The starting design was a 70-residue minibinder directed at EthD, an ethyl tert-butyl ether degradation protein from Paraglaciecola. All structures here were computed, as was every verdict on whether a swap helped, hurt or preserved binding, and nothing was measured.

Target sequence: MENVKLVVLYPQPLDKAQFERDYVLHLDMFQQALSIPKTDELPYTVTKFVAVGDEIPKYYQMFSMFFSSMNALQKTLTSKEMQTVASDAVRISSGGAPSILIGIDG

Starting binder: SNASFRDLLKFLLFMYPGIDEGGIKEIEEEYERFVKENGLDPKNERDLVIAFQFLIDLVMRKHREAKEAQ

The predicted pose of the binder on its target:
Amino acid sequence: MENVKLVVLYPQPLDKAQFERDYVLHLDMFQQALSIPKTDELPYTVTKFVAVGDEIPKYYQMFSMFFSSMNALQKTLTSKEMQTVASDAVRISSGGAPSILIGIDG
Amino acid sequence: SNASFRDLLKFLLFMYPGIDEGGIKEIEEEYERFVKENGLDPKNERDLVIAFQFLIDLVMRKHREAKEAQ
């Protein structure tokens, strides 16, 4: 049995400041949908990508969350509450639709 | 299984809107063909990840195509 990872990659937004304001509310929505307690031990991480040299990275931000199984991930992702979160992710991602990746730690 | 596929597809259509009924039918057919041709076992964790990633990529592509047509 292997842990699986849900990854959401956001392309560079048209307005970084607006995306940051929107993402604060988006994370609140996500946490409410999953009934996550507001503690220091969050089940996910958020990573901002930095430029290397003159090039702007293709992605601005990565959301990453671990699940105990693919069934657990699927159950979370397909809940009724997550439908609103999914629509909001698209709305706030002004640089284009986010990309979803599922991985297995190796 | 089919239940996992249907639930994931529903989520993806919320995240990637604008795909018409014809596009959805194509997604279902391409997914079924991919799973069958590659012998993917829904009880195998790695096979399930592969199948779901294929579905995600397929829906994202159809969404992109639908937007470009409009």

The binder sat on the target through its first and third helices. On helix 1, Asp7, Phe11, Phe14 and Met15 lay along the target's helical surface from Leu77 to Val90. Binder Tyr16, in the following loop, hydrogen-bonded to the backbone of target Pro98. Helix 3 covered target Met70 and the strand from Ser99 to Ile102, with binder Gln53 bonding to that strand's backbone and binder Arg46 forming a salt bridge with target Glu2.

Each variant was built on the baseline, the best design up to that point, and compared with it.

## Variant 1: Phe52Leu

Phe52Leu, in helix 3, was predicted to be neutral. The phenylalanine had rested on target Met70 and Gln74, whereas the leucine lay against Met70 and Ile102. A smaller hydrophobic side chain apparently served as well as the ring. The baseline was unchanged.

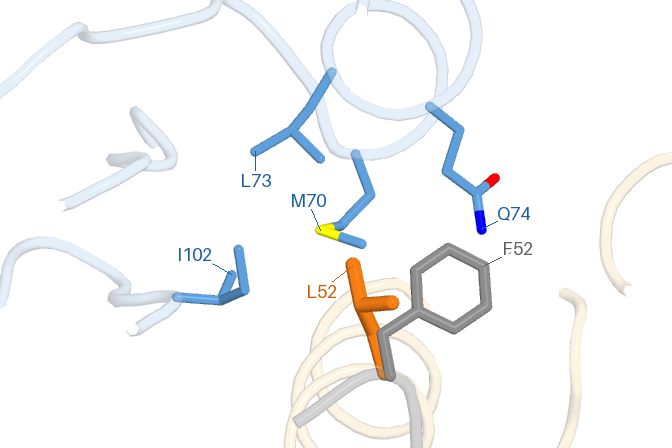
Phe52Leu near target Met70, Gln74 and Ile102, with the old side chain in gray, the new one in orange and target residues in blue. Only one of the repeated predictions is pictured each time, with dashes for its possible hydrogen bonds; the discussion ignores those that don't recur across predictions.

## Variant 2: Val49Tyr and Gln53Arg

With Val49Tyr and Gln53Arg, the design ranked about level with the baseline. Tyr49 kept the valine's contacts with target Met70, Ile102 and Ile104 and also reached Met1. Arg53 lost the glutamine's backbone hydrogen bonds, and binder Arg46 lost its salt bridge. Extra packing, including some from helix 1, may have offset these losses. Neither swap was kept.

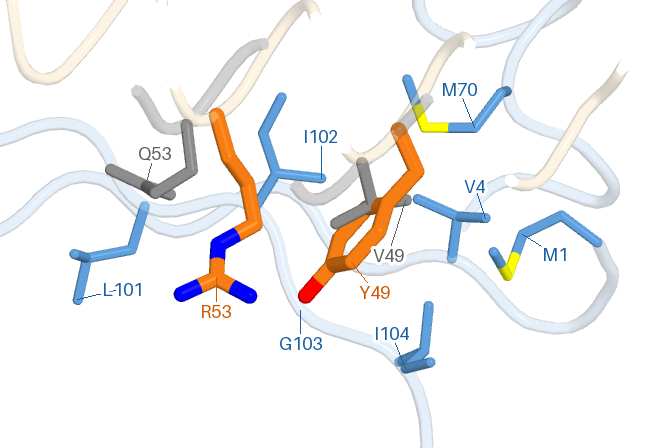
Val49Tyr and Gln53Arg beside target Met1, Met70, Ile102 and Ile104.

## Variant 3: Leu8Tyr and Phe11Leu

The helix 1 pair Leu8Tyr and Phe11Leu scored below the baseline. Tyr8 settled onto target Leu77 and Thr78, which the leucine had only grazed. Leu11 held target Leu77 but no longer reached Ala86, and binder Phe14 and Met15 each lost a contact. The smaller residue at 11 may have loosened the helix's fit, though the swaps were not separated.

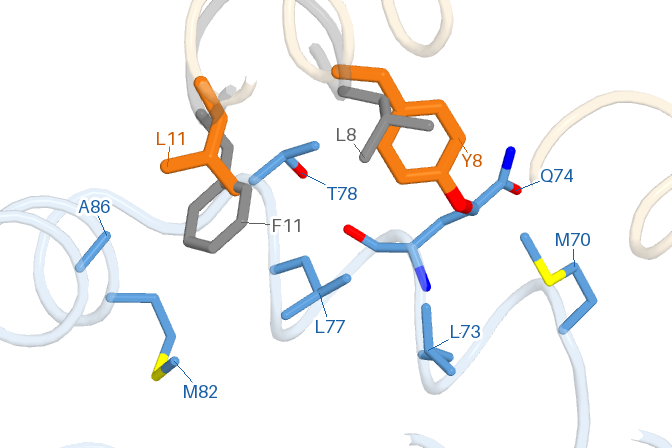
Phe11Leu and Leu8Tyr against target Leu77, Thr78 and Ala86.

## Variant 4: Asp7Phe and Met60Gln

Asp7Phe with Met60Gln gave a much poorer predicted binder. Phe7 touched target Thr78 just as the aspartate had, while Gln60, in helix 3, largely gave up the methionine's contact with target Ser99. These small differences did not explain so large a drop.

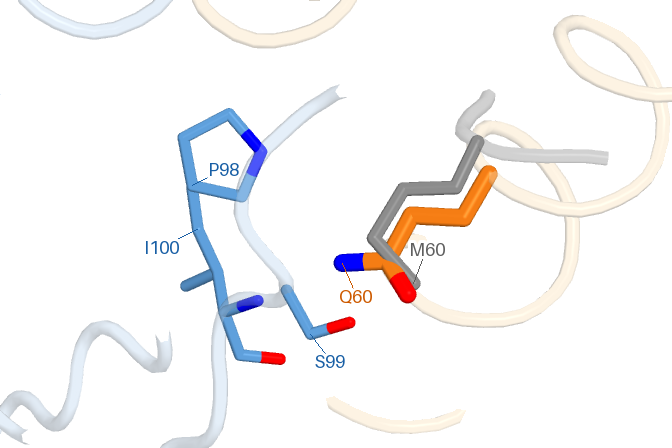
Met60Gln next to target Pro98, Ser99 and Ile100.

## Variant 5: Phe11Tyr and Gln53Leu

Combining Phe11Tyr and Gln53Leu was predicted to be strongly deleterious. The binder could not be placed reliably, so its new contacts were unknown. Tyrosine added a hydroxyl to a ring that had faced nonpolar target Leu77 and Ala86, and a leucine side chain cannot make Gln53's hydrogen bonds. Either change could have contributed.

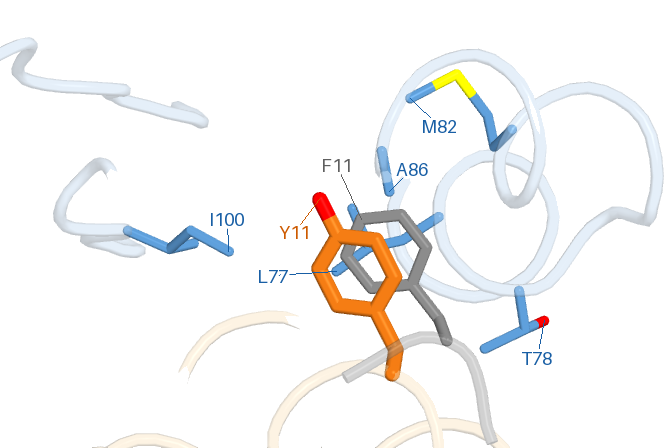
Phe11Tyr with target Leu77, Met82 and Ala86.

## Variant 6: Pro17Ala and Met60Ala

Pro17Ala and Met60Ala left the ranking essentially unchanged. Loop position 17 had no lasting target contact with either residue. Ala60 was too short to touch target Ser99, while binder Phe52 picked up target Ile102. The methionine's packing therefore seemed dispensable, but the baseline stayed as it was.

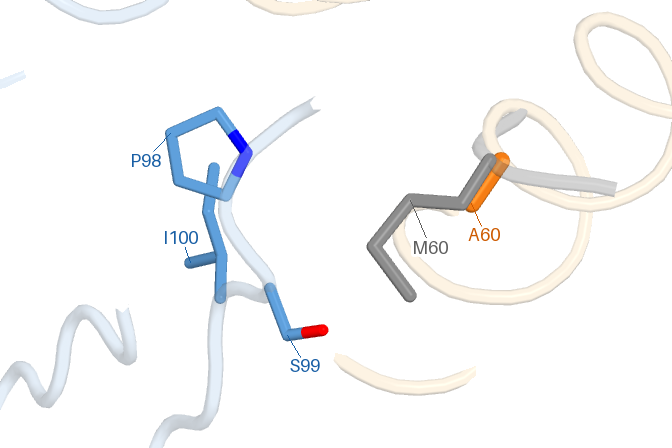
Met60Ala opposite target Pro98, Ser99 and Ile100.

## Variant 7: Lys10Tyr and Arg46Leu

The variant carrying Lys10Tyr and Arg46Leu was expected to be a weaker binder. Lys10 had only brushed target Gln83, and the tyrosine found no steady partner. Leu46 gave up the salt bridge to target Glu2 and most contact with Ile104, while binder Val49 and Gln53 each lost a link to the target strand. A looser helix 3 was a plausible cause, although variant 2 had lost the same bridge without a net penalty.

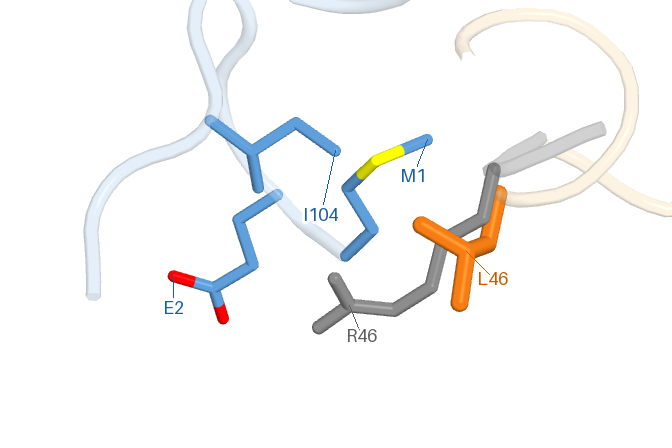
Arg46Leu near target Met1, Glu2 and Ile104.

## Variant 8: Asp7His

Asp7His ranked worse than the baseline. Both side chains rested on target Thr78, and binder Phe11 even gained target Ile100, so the contacts offered no explanation. Taken with variant 4, the result suggested that a small, acidic residue suits this spot better than a ring.

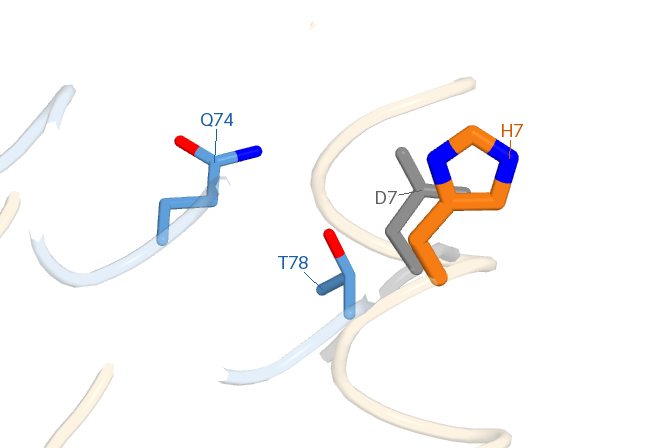
Asp7His beside target Gln74 and Thr78.

## Variant 9: Glu45Asp and Met60Glu

Together, Glu45Asp and Met60Glu scored above the baseline. The shorter Asp45, in helix 3, lost the glutamate's packing on target Ser69 and Met70 and its hydrogen bond to the Met70 backbone. Glu60 replaced simple packing with a hydrogen bond to target Ser99, a natural partner for a carboxylate.

Elsewhere, binder Phe11 gained target Met82, binder Phe52 gained target Ile102, and binder Met15 traded target Val90 for Ala89. The new bond or this resettling may have helped, but neither swap could be credited alone. Both entered the baseline.

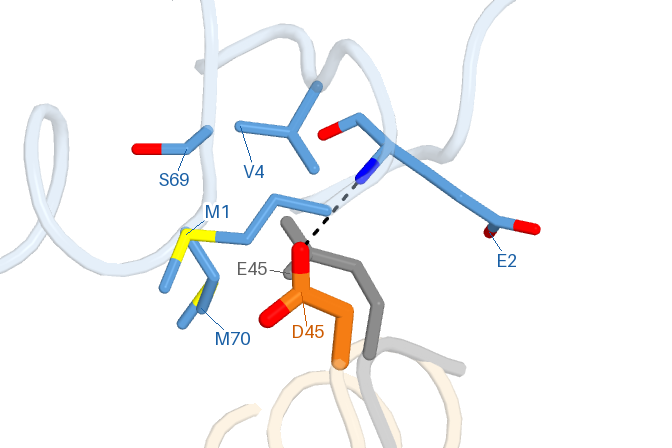
Glu45Asp among target Met1, Glu2, Ser69 and Met70.

## Variant 10: Met15Phe

Met15Phe, in helix 1, made a poorer predicted binder. The ring kept the methionine's contacts with target Ala86, Ala89, Pro98 and Ile100 and added Val90. However, binder Tyr16 lost target Ile100, and binder Glu60 lost its hydrogen bond. A rigid ring probably fitted this hollow less well than a flexible chain, at its neighbors' expense.

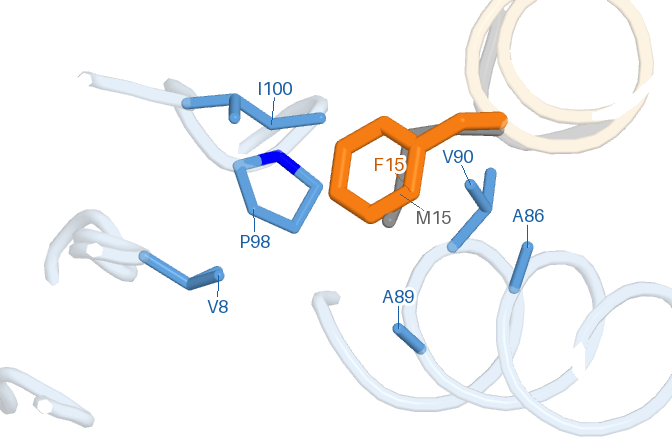
Met15Phe among target Ala86, Ala89, Val90, Pro98 and Ile100.

## Variant 11: Phe11Leu and Asp45Glu

Phe11Leu paired with Asp45Glu ranked far worse. Glu45 recovered its original contacts with target Ser69 and Met70. Leu11, however, kept only target Leu77, losing Met82 and Ala86, and binder Met15 and Tyr16 also shed contacts. The resemblance to variant 3 pointed to the missing ring as the likelier cause.

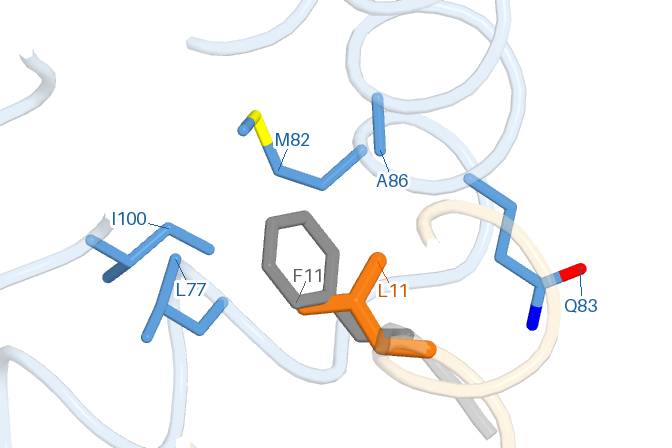
Phe11Leu facing target Leu77, Met82 and Ala86.

## Variant 12: Phe11Ala and Phe14Glu

The swaps Phe11Ala and Phe14Glu scored far below the baseline. Ala11 scarcely reached the target, leaving the patch of Leu77, Met82 and Ala86 without its partner, and Glu14 only skimmed target Gln83. Binder Met15 and Glu60 lost contacts too. Removing both rings presumably left helix 1 with too little buried surface.

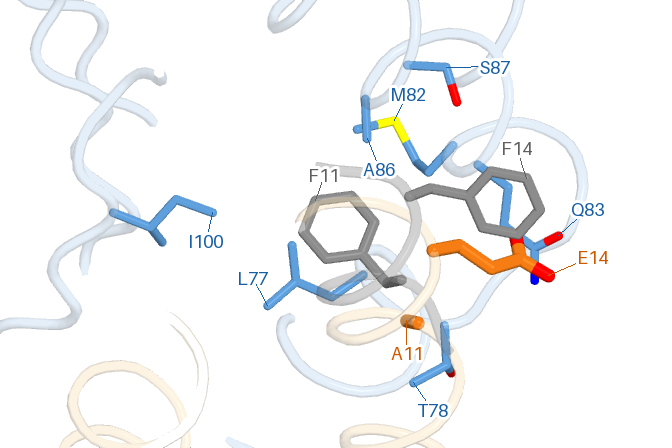
Phe11Ala and Phe14Glu across from target Leu77, Met82, Gln83 and Ala86.

## Variant 13: Phe11Asp and Gln53Asn

With Phe11Asp and Gln53Asn, the design was expected to be a much weaker binder. Asp11 exchanged the ring's hydrophobic packing for a hydrogen bond to target Gln83. Asn53, one carbon shorter than glutamine, still bonded to the backbone of target Ile102 but not to Ile100. A charge beside a nonpolar patch and a reduced hold on the strand could both have been costly.

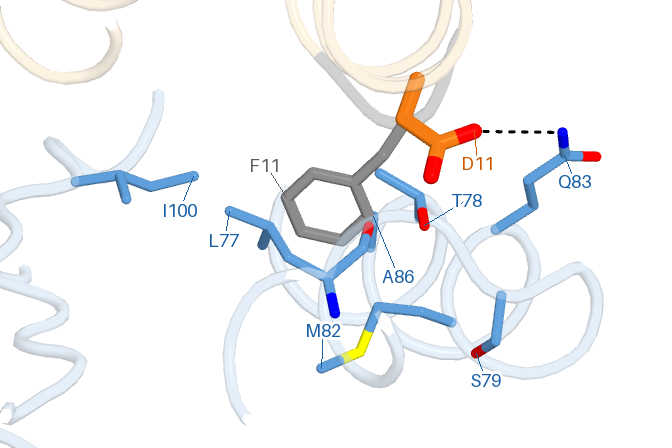
Phe11Asp near target Leu77, Met82, Gln83 and Ala86.

## Variant 14: Tyr16Glu

The loop swap Tyr16Glu was predicted to be highly deleterious. The tyrosine had lain on target Ala97 and Ile100 while bonding to the Pro98 backbone, and the glutamate made only glancing contact. Binder Gln53 and Glu60 each lost a hydrogen bond as well, suggesting that the tyrosine helped seat the binder along the whole strand.

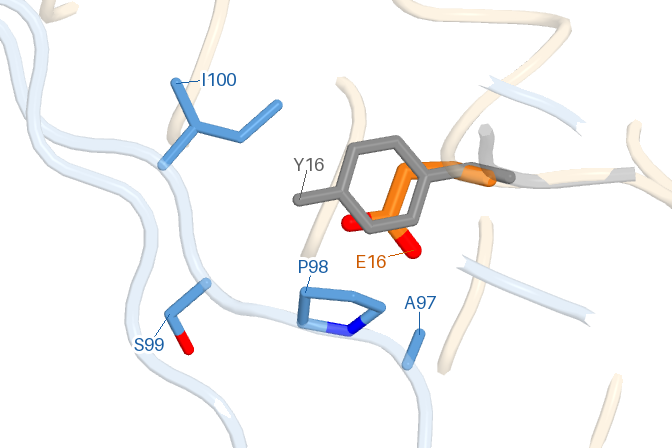
Tyr16Glu beside target Ala97, Pro98 and Ile100.

## Variant 15: Phe14His

Phe14His, in helix 1, gave a better predicted binder. Histidine lay against target Gln83 as phenylalanine had, so the contacts did not account for the gain. A smaller, more polar ring may simply suit a glutamine neighbor better. His14 was carried into the baseline.

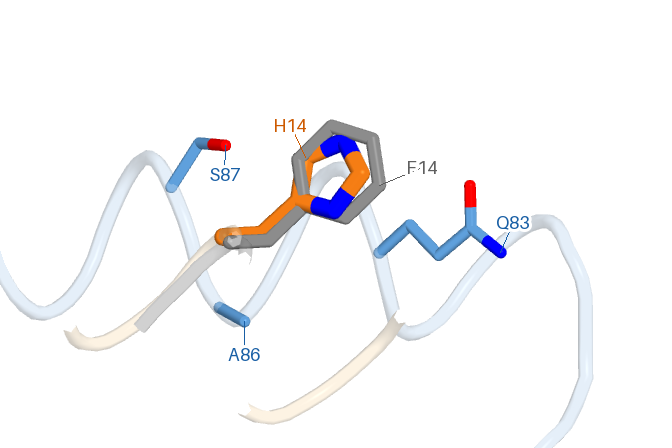
Phe14His next to target Gln83, Ala86 and Ser87.

## Variant 16: Phe52Tyr

Phe52Tyr scored about the same as the baseline. The tyrosine stayed on target Met70 and Gln74 and added a hydrogen bond to Gln74, but lost Ile102. The polar gain and the packing loss may have cancelled out, and Phe52 was retained.

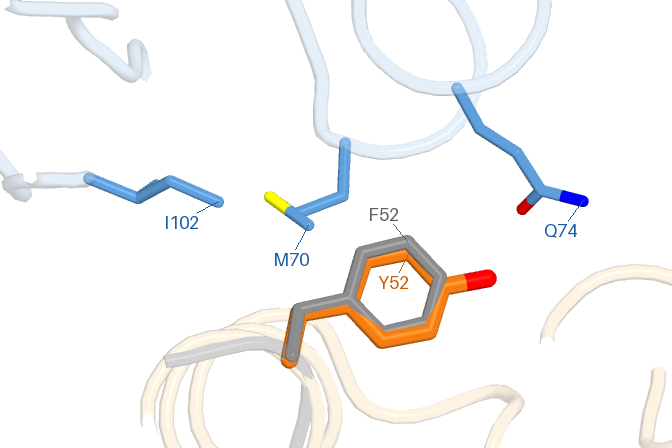
Phe52Tyr with target Met70, Gln74 and Ile102.

## Variant 17: Leu8Tyr and Glu60Met

Leu8Tyr with Glu60Met was predicted to be neutral. Tyr8 packed against target Gln74 and Thr78, and binder Phe52 shifted from target Gln74 to Leu73 and Leu77. Met60 rested on target Ser99, which Glu60 had only grazed in this baseline. Tyr8 thus looked tolerable, further implicating Leu11 in variant 3. Neither swap was adopted.

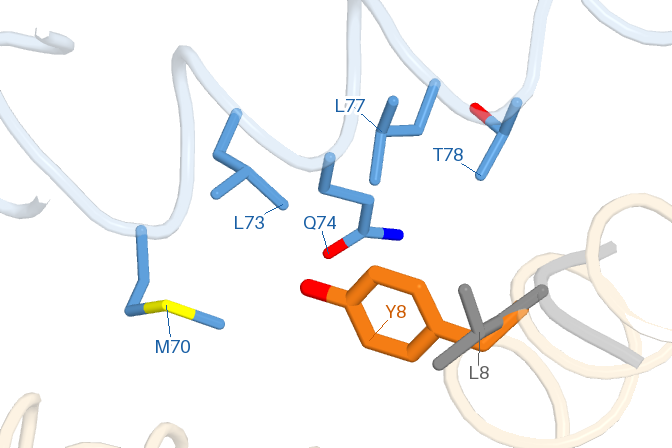
Leu8Tyr near target Gln74, Leu77 and Thr78.

## Variant 18: Met15Phe

Met15Phe, this time alongside His14, ranked far worse than the baseline. The ring reached target Val90 but lost Ala89, and binder Tyr16 again came off target Ile100. The repeat supported the idea that a bulky residue at 15 disturbs the tyrosine next door.

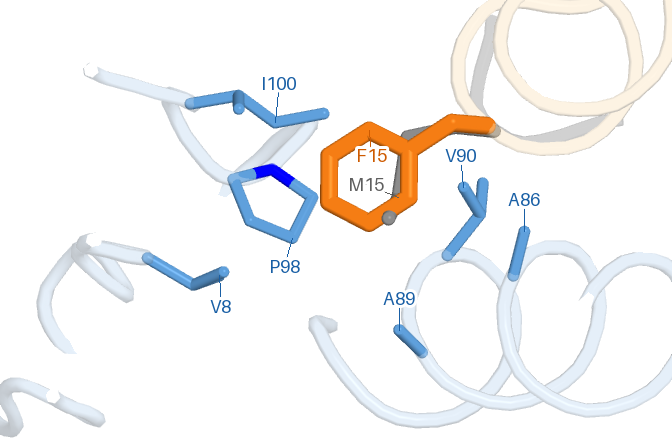
Met15Phe against target Ala86, Val90, Pro98 and Ile100.

## Variant 19: Asp45Asn and Phe52Thr

The design with Asp45Asn and Phe52Thr was expected to be a stronger binder. Asp45 had merely rested on target Met70, whereas Asn45 touched Met1 and hydrogen-bonded to the backbones of Glu2 and Met70. Its amide can donate hydrogen bonds and carries no charge to repel target Glu2.

Thr52 kept contact with target Met70 and Ile102 while bonding to Gln74, a combination that Leu, Phe and Tyr had not achieved. Binder Leu48 also gained target Gln74. The two swaps' contributions could not be separated, and both were kept.

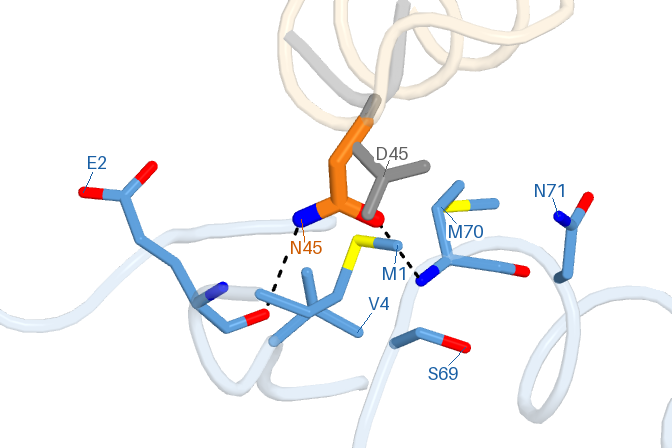
Asp45Asn among target Met1, Glu2 and Met70.

## The final design

Variant 19 was the best design overall. It ranked far better than the start, with a confidently predicted interface, and differed from it by Phe14His, Glu45Asn, Phe52Thr and Met60Glu.

Final binder: SNASFRDLLKFLLHMYPGIDEGGIKEIEEEYERFVKENGLDPKNNRDLVIATQFLIDLVERKHREAKEAQ

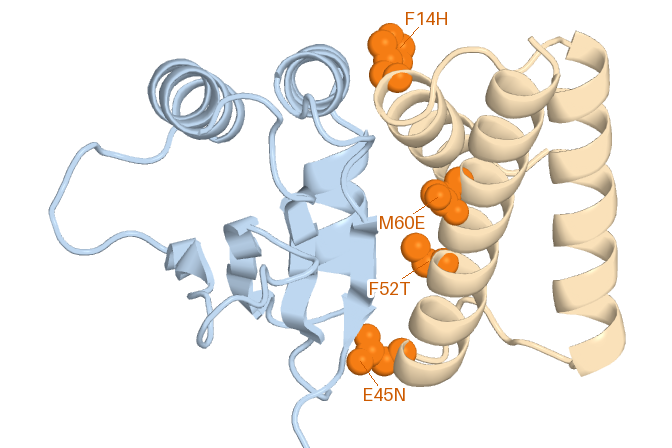
The final complex, with the target in pale blue, the binder in pale orange and the side chains that differ from the start as orange spheres.

## What this target wants from a binder

The predictions favored a hydrophobic core built from binder positions 11, 15 and 16. Phe11 covered target Leu77, Met82 and Ala86, and every variant replacing it ranked worse, though each carried a second swap. Position 15 did better with flexible methionine than with phenylalanine. Tyr16 supplied both packing and a backbone hydrogen bond, which glutamate could not replace. At the edges of this core, the predictions preferred histidine at 14, against target Gln83, and aspartate over a ring at 7.

On helix 3, the best design placed nonpolar Leu48, Val49 and Ile56 over target Met70 and the strand isoleucines. Around them were polar side chains with specific partners: Asn45 and Gln53 for the target's backbone, Arg46 for target Glu2, and Thr52 for target Gln74. Position 52 needed no ring, and position 60 accepted several residues and made no steady contact in the final design.

The predictions argued against shrinking or charging the core, enlarging position 15, and counting on extra contacts that came at a neighbor's expense.